# Reading a nanobody interface on an Arenibacter YdhG-like protein

The surface this nanobody covers on its target, a YdhG-like domain-containing protein from Arenibacter, is a stretch of strands bordered by loops and a helical segment. It mixes aromatic side chains with acidic and basic ones.

Target sequence: MELAGIQSGLQAILKAHVPPLRIRMHDASVMEFCGAKAALKGEGSAGGYYFASIVPKSKEVRLYFFPMDTHGQEFQRISASLRNCLKGKSCFRFKKWDAKLEKDIKAMVGKGVKLYQKANLI

Starting nanobody: QVQLVESGGGLVQAGDSLRLACAASGITFSKYFMGWFRQAPGKEREYIARIDRSGSYTYYADSVKGRYTISRDNAKNTAYLQMNSLKPEDTANYYCAANLVMRINDPNNDDNYWGQGTQVTVSS

Backbone model:
Amino acid sequence: MELAGIQSGLQAILKAHVPPLRIRMHDASVMEFCGAKAALKGEGSAGGYYFASIVPKSKEVRLYFFPMDTHGQEFQRISASLRNCLKGKSCFRFKKWDAKLEKDIKAMVGKGVKLYQKANLI
Amino acid sequence: QVQLVESGGGLVQAGDSLRLACAASGITFSKYFMGWFRQAPGKEREYIARIDRSGSYTYYADSVKGRYTISRDNAKNTAYLQMNSLKPEDTANYYCAANLVMRINDPNNDDNYWGQGTQVTVSS
């Protein structure tokens, strides 16, 4: 129940940005978002520049958020609670969900979309 | 249980070619990005190639670009690495990897599945 709520919350946050994103793949294992543009540079796949993936696991839900890798300096001021979920370059791991965390993720994702639009990636 | 099994390694001369294979089981292969890494003695594991789920898009590290070709056969659940114009500096243990997300290039990513490796040795 709690993990399904986390997954649904992340999906809603990312879906709010379709467009300029699109869902490239969606099944029980992954929901993947990329730019709606067909033109590719760098880490693009299947006609769109990679943005994020939501990957449910047995004890957590993972958000791979590529702007954290490509534009990491722009995210130095994310909240401590959100930063504590970050493992590695761009994978956030969520075991809990509350209104503050949801708000912080919304802000982070929205900033990522704006950065990628400014760079003409999406 | 997910298994990735590399094969095709061996001892060859500089200038030779080799084809590595990575046979996958325990996953829906067509949903996964496949990649190849190598690790030379005393060095960190190097990301060298990636192929997307459909086989339409590839990536190569500069060190192998133009000499190596990654491919896949989703019907056989197998990825391949064609290695041409081999040099002594290509000597390494070669590992295949699989990941649902494009972040396969991070060898410390918990979501990567790994094979056990196959040794390639290139003598002068």

None of these binders has been made or tested, so every structure and outcome is a prediction. Residues are numbered sequentially along each chain, not by an antibody scheme. Each step makes replacements in the best design so far, called the reference.

## 1. M102A, R103Y, N105R

The M102A, R103Y, N105R variant and the starting design are predicted to bind about equally: true or false?

False; the variant is predicted to bind far better and becomes the reference. In CDR3, Y103 keeps arginine's contacts with target Y50, Y64 and F66, adds S90, and hydrogen bonds to D69, without placing a positive charge near target K89. Binder R105 forms salt bridges with target E43 and D69, where asparagine had no lasting contact. Binder A102 gives up methionine's contact with target E43 but gains a backbone hydrogen bond to E32. Better charge matching probably helps, though no single replacement can take the credit.

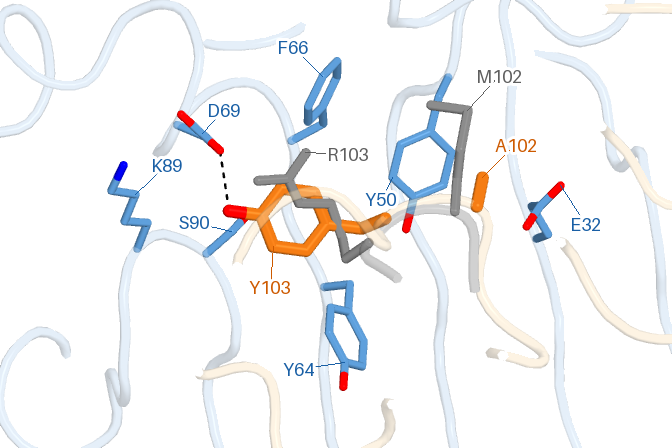
R103Y and M102A, with old side chains in gray, new ones in orange, and target residues including E32, Y50, F66 and D69 in blue. Throughout, dashed lines are the polar contacts of just the one model drawn; some don't hold up in repeat predictions, and the text doesn't count them.

## 2. K31R, I104V, N109D

With K31R, I104V and N109D, would the nanobody lose grip on the target?

Yes, its predicted grip loosens greatly. R31 in CDR1 keeps the salt bridge to target D27 but leaves M25. In CDR3, D109 holds target Y64 as asparagine did, and position 104 has no stable contact either way. Hydrogen bonds from binder R50 and A102 also disappear, so the harm may be indirect.

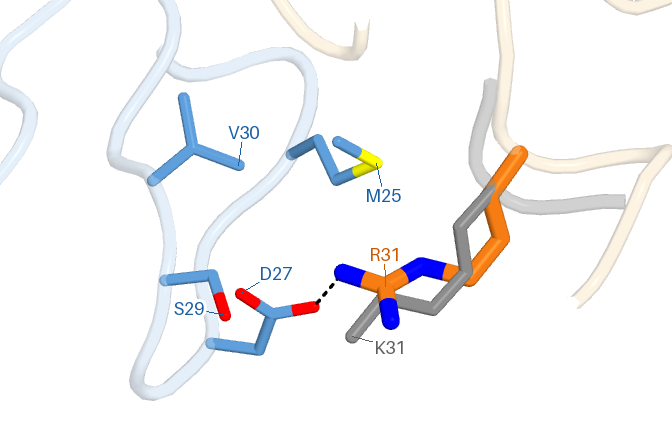
K31R beside target M25, D27, S29 and V30.

## 3. K31H, L100V, D111S

Is the K31H, L100V, D111S variant expected to keep, gain or lose binding?

It is likely to lose a great deal. Binder H31 lets go of target M25 and D27. In CDR3, S111 still hydrogen bonds to target Y64 but lacks aspartate's salt bridges to K57 and R62, while binder position 100 remains a marginal contact. Losing charge pairs at two sites is a plausible cause.

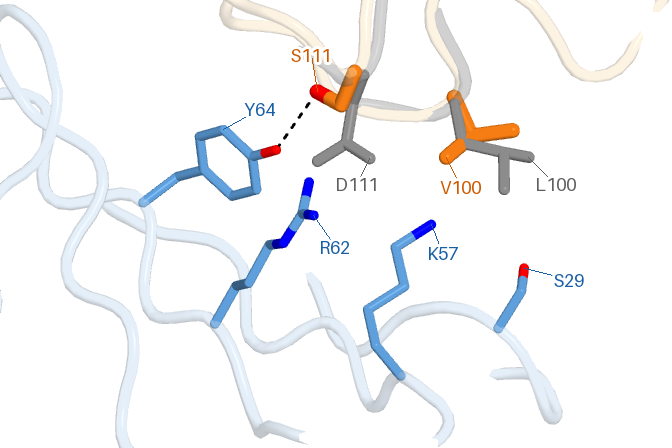
D111S and L100V with target S29, K57, R62 and Y64.

## 4. K31W, D106W, D110Q

Is binding preserved with K31W, D106W and D110Q?

No, predicted binding is sharply reduced. In the reference, binder K31 pairs with target D27, binder D106 hydrogen bonds to the backbone of target K89, and binder D110 pairs with target K87 and R93. The variant removes these binder charges and adds bulky rings, but it cannot be placed reliably on the target, so its contacts are unknown.

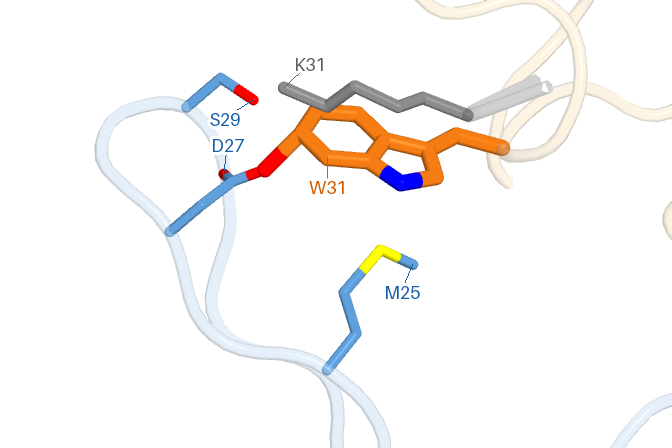
K31W with target M25, D27 and S29.

## 5. N99S, Y103L, R105D

The N99S, Y103L, R105D variant matches the reference in predicted binding: true or false?

False; it is predicted to bind far worse. Binder L103 still meets the target's aromatic patch (Y50, Y64 and F66) but loses D69 and S90. Binder D105 forfeits arginine's salt bridges to target E43 and D69, which probably repel it. Position 99, also in CDR3, makes no lasting contact before or after, and the nanobody shifts on the surface.

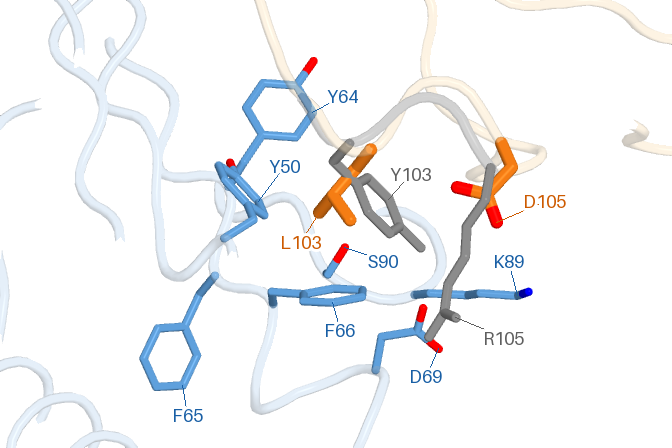
Y103L and R105D with target Y50, Y64, F66, D69 and S90.

## 6. R53Y, Y57L, D110Q

If the R53Y, Y57L, D110Q variant were made, would its hold weaken?

Yes, its hold is expected to weaken. In CDR2, Y53 rests against target R24, giving up arginine's M25 contact and E32 salt bridge, while binder L57 touches target S45 and A46 instead of A46 and G47. Binder Q110 touches target K87 but forms neither of aspartate's salt bridges. The lost charge pairs seem to outweigh any relief from removing a positive charge near target R24.

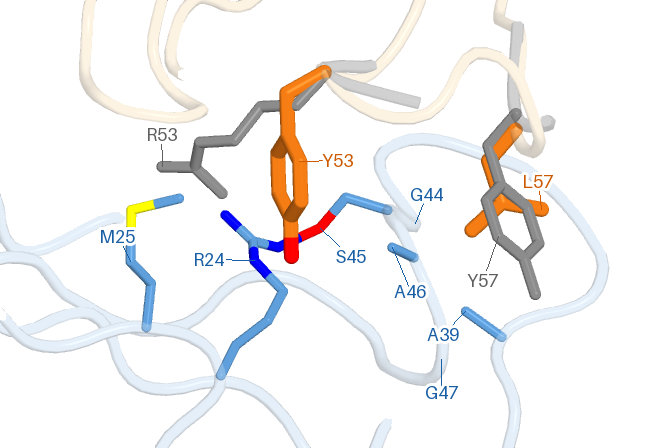
Y57L and R53Y with target R24, M25, S45, A46 and G47.

## 7. F33Y, Y57K, Y103F

Should we expect F33Y, Y57K and Y103F to maintain, raise or lower binding?

They are likely to lower it steeply. Without its hydroxyl, binder F103 cannot hydrogen bond to target D69, and it also loses Y64 and S90. Both binder F33 in CDR1 and Y57 lie against target A46 in the reference; the new tyrosine only grazes target E32 and S45, and the lysine moves to S45. Either region could account for the drop.

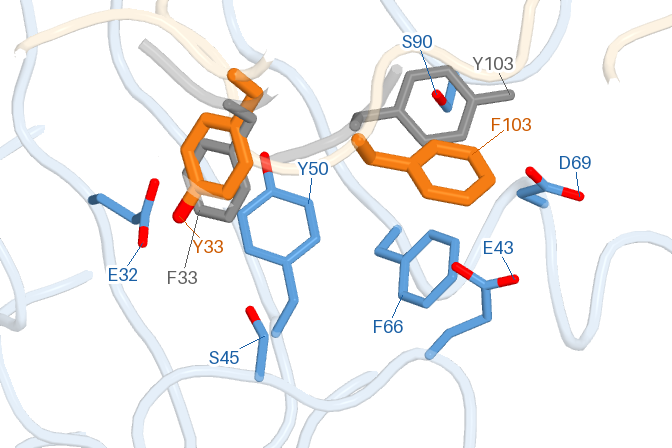
Y103F and F33Y with target E32, S45, Y50, F66 and D69.

## 8. Y59F, L100F, Y103T

Does binding hold up in the Y59F, L100F, Y103T variant?

No, computed binding is much weaker. Binder F100 gains contact with target V30 and V55, and F59 in CDR2 moves from target E43 to G42. The short binder T103 retains only target Y50 and F66, suggesting that the new packing cannot compensate for tyrosine's reach to Y64, D69 and S90.

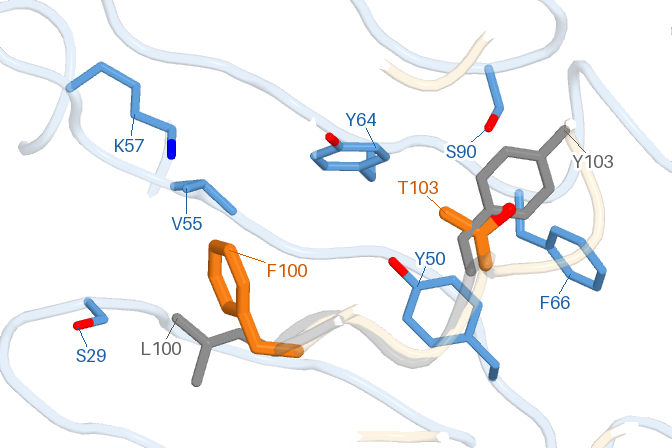
Y103T and L100F with target Y50, V55, Y64 and F66.

## 9. Y57S, D106Q, D111Y

Y57S, D106Q and D111Y leave predicted binding about the same: true or false?

False; predicted binding falls a long way. The replacements remove the ring lying on target A46 and G47, alter the side chain bonded to the K89 backbone, and erase the charge paired with target K57 and R62. No dependable bound arrangement emerges, so the contacts cannot show which matters most.

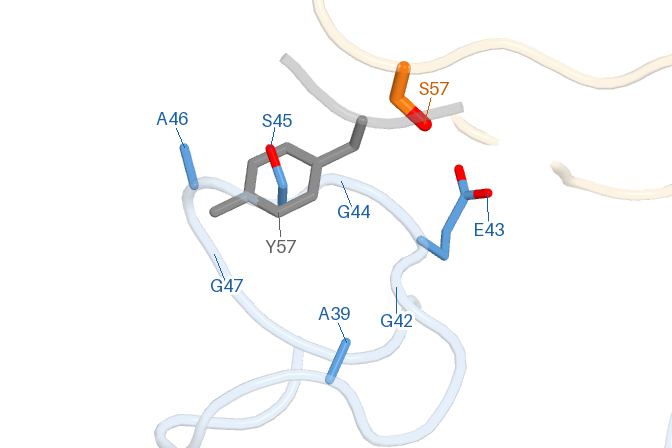
Y57S beside the target loop from G42 to G47.

## 10. R53V, Y59F, R105P

Would a nanobody carrying R53V, Y59F and R105P grip less tightly?

Yes, its modelled grip is far looser. None of the new side chains holds a stable contact. Gone are the arginines' salt bridges to target E32, E43 and D69, along with tyrosine's contact with E43, and binder K31 also detaches. Leaving these acids unpaired is probably costly, and proline may distort CDR3 as well.

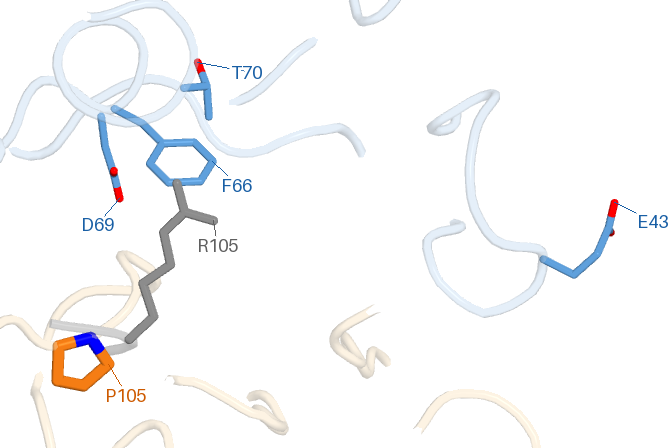
R105P with target E43, F66, D69 and T70.

## 11. K31Y, F33M, V101Y

What is expected of K31Y, F33M and V101Y: binding kept, gained or lost?

A large loss is likely. In CDR1, Y31 and M33 abandon target M25, D27 and A46. In CDR3, Y101 lies on target V30 and V55, whereas valine sits against S53 and Y64. The ring may be too large for valine's place, though its effect cannot be separated from the CDR1 losses.

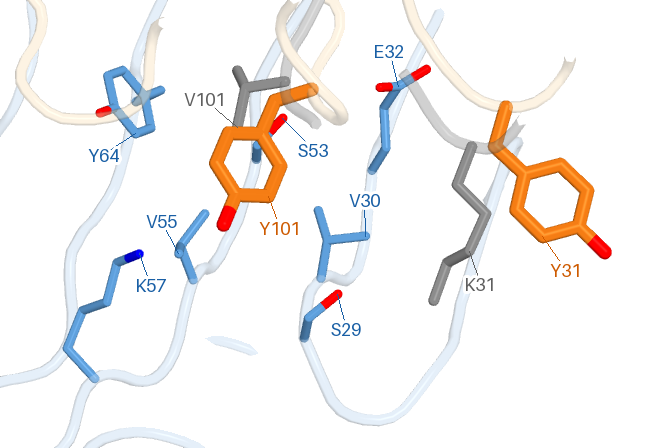
V101Y and K31Y with target V30, S53, V55 and Y64.

## 12. Y59R, Y103W, D111E

Is binding retained after Y59R, Y103W and D111E?

No, it is predicted to drop markedly. Binder W103 covers the aromatic patch but loses target D69, and binder R59 trades packing on target E43 for a hydrogen bond to the G42 backbone. Binder E111 keeps aspartate's partners. Every replacement of Y103 tried loses the D69 hydrogen bond, which suggests that it matters, although none was made alone.

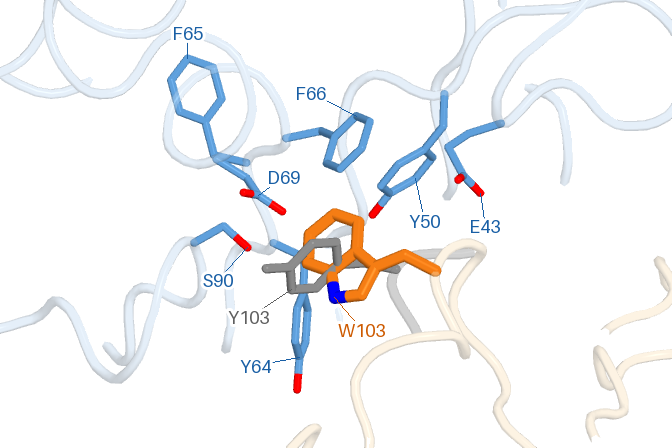
Y103W with target Y50, Y64, F66, D69 and S90.

## 13. K31R, V101I, N109D

The K31R, V101I, N109D variant and the reference are predicted to bind similarly: true or false?

False; the variant is predicted to bind worse. Binder R31 keeps target M25 and D27, binder D109 keeps target Y64, and binder I101 adds target V30 to valine's partners. These contacts do not explain the decline.

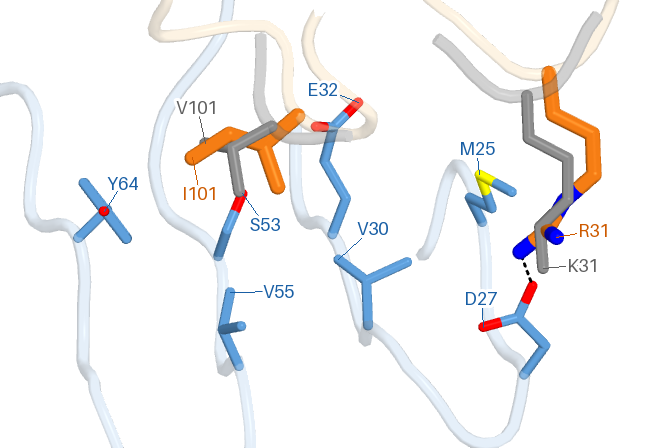
V101I and K31R with target M25, D27, V30, S53 and Y64.

## 14. K31R, N109D, N112L

If K31R, N109D and N112L were introduced, would the grip slacken?

No, the predicted grip tightens, and this variant becomes the reference. Binder R31 and D109 keep their predecessors' contacts, and CDR3 position 112 has no lasting target contact as asparagine or leucine. Elsewhere, framework Y47 gains a hydrogen bond to target E43, and binder L100 settles against target S29 and V30. Since K31R and N109D also appear in steps 2 and 13, N112L may help indirectly, perhaps by shaping the loop, but the other replacements in those steps may equally have masked a benefit.

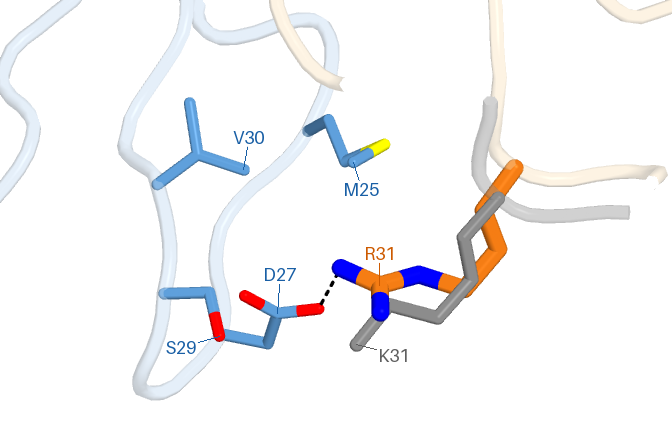
K31R near target M25, D27, S29 and V30.

## 15. F33L, D52Y, D106F

Is binding expected to stay level, rise or fall with F33L, D52Y and D106F?

It is likely to fall substantially. Binder L33 leaves target A46, which Y52 in CDR2 now covers more fully than aspartate did. Binder F106 leans on target K89 but loses the hydrogen bond to its backbone. Binder Y103 also loses target Y64, and binder R105 its salt bridge to target E43, suggesting a disturbance of the central CDR3 contacts.

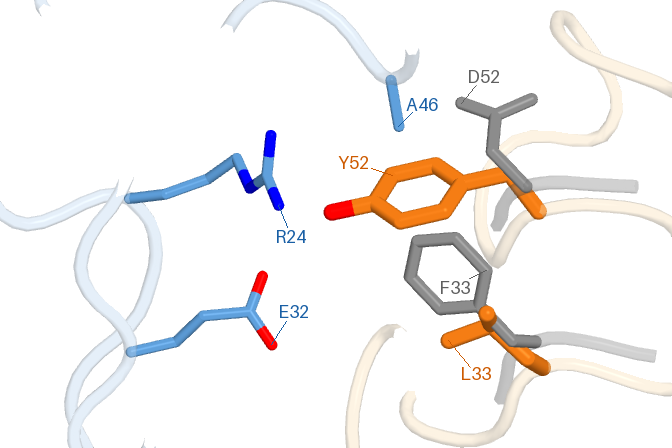
D52Y and F33L with target R24, E32 and A46.

## The resulting design

The best design comes from step 14. It carries K31R, M102A, R103Y, N105R, N109D and N112L, and is predicted to bind far better than the start, with a confidently modelled interface.

Final nanobody: QVQLVESGGGLVQAGDSLRLACAASGITFSRYFMGWFRQAPGKEREYIARIDRSGSYTYYADSVKGRYTISRDNAKNTAYLQMNSLKPEDTANYYCAANLVAYIRDPNDDDLYWGQGTQVTVSS

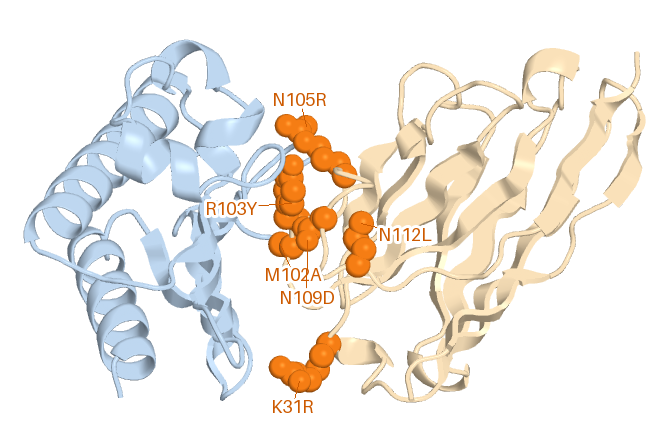
The whole final complex, with the target in pale blue, the binder in pale orange, and side chains that differ from the start as orange spheres.

## What this target wants

The predictions favor an interface carried by CDR3. Tyrosine at binder position 103 covers target Y50, Y64 and F66 while hydrogen bonding to D69, and it follows the compact V101 and A102 in the loop. Arginine at 105 pairs with target E43 and D69. Aspartates at 110 and 111 meet the basic target residues K87, R93, K57 and R62, while those at 106 and 109 hydrogen bond to the target's K89 backbone and Y64. Leucine at 112 may lend indirect support.

Around this core, the favored designs have lysine or arginine at 31 for target D27, arginine at 53 for target E32, and binder F33, Y57 and Y59 against the target loop from E43 to G47.

The predictions argue against removing or reversing the paired charges, exchanging Y103 even for another aromatic, and adding bulky rings at the expense of existing contacts. Because the replacements came in groups, each of these single-position preferences remains an inference.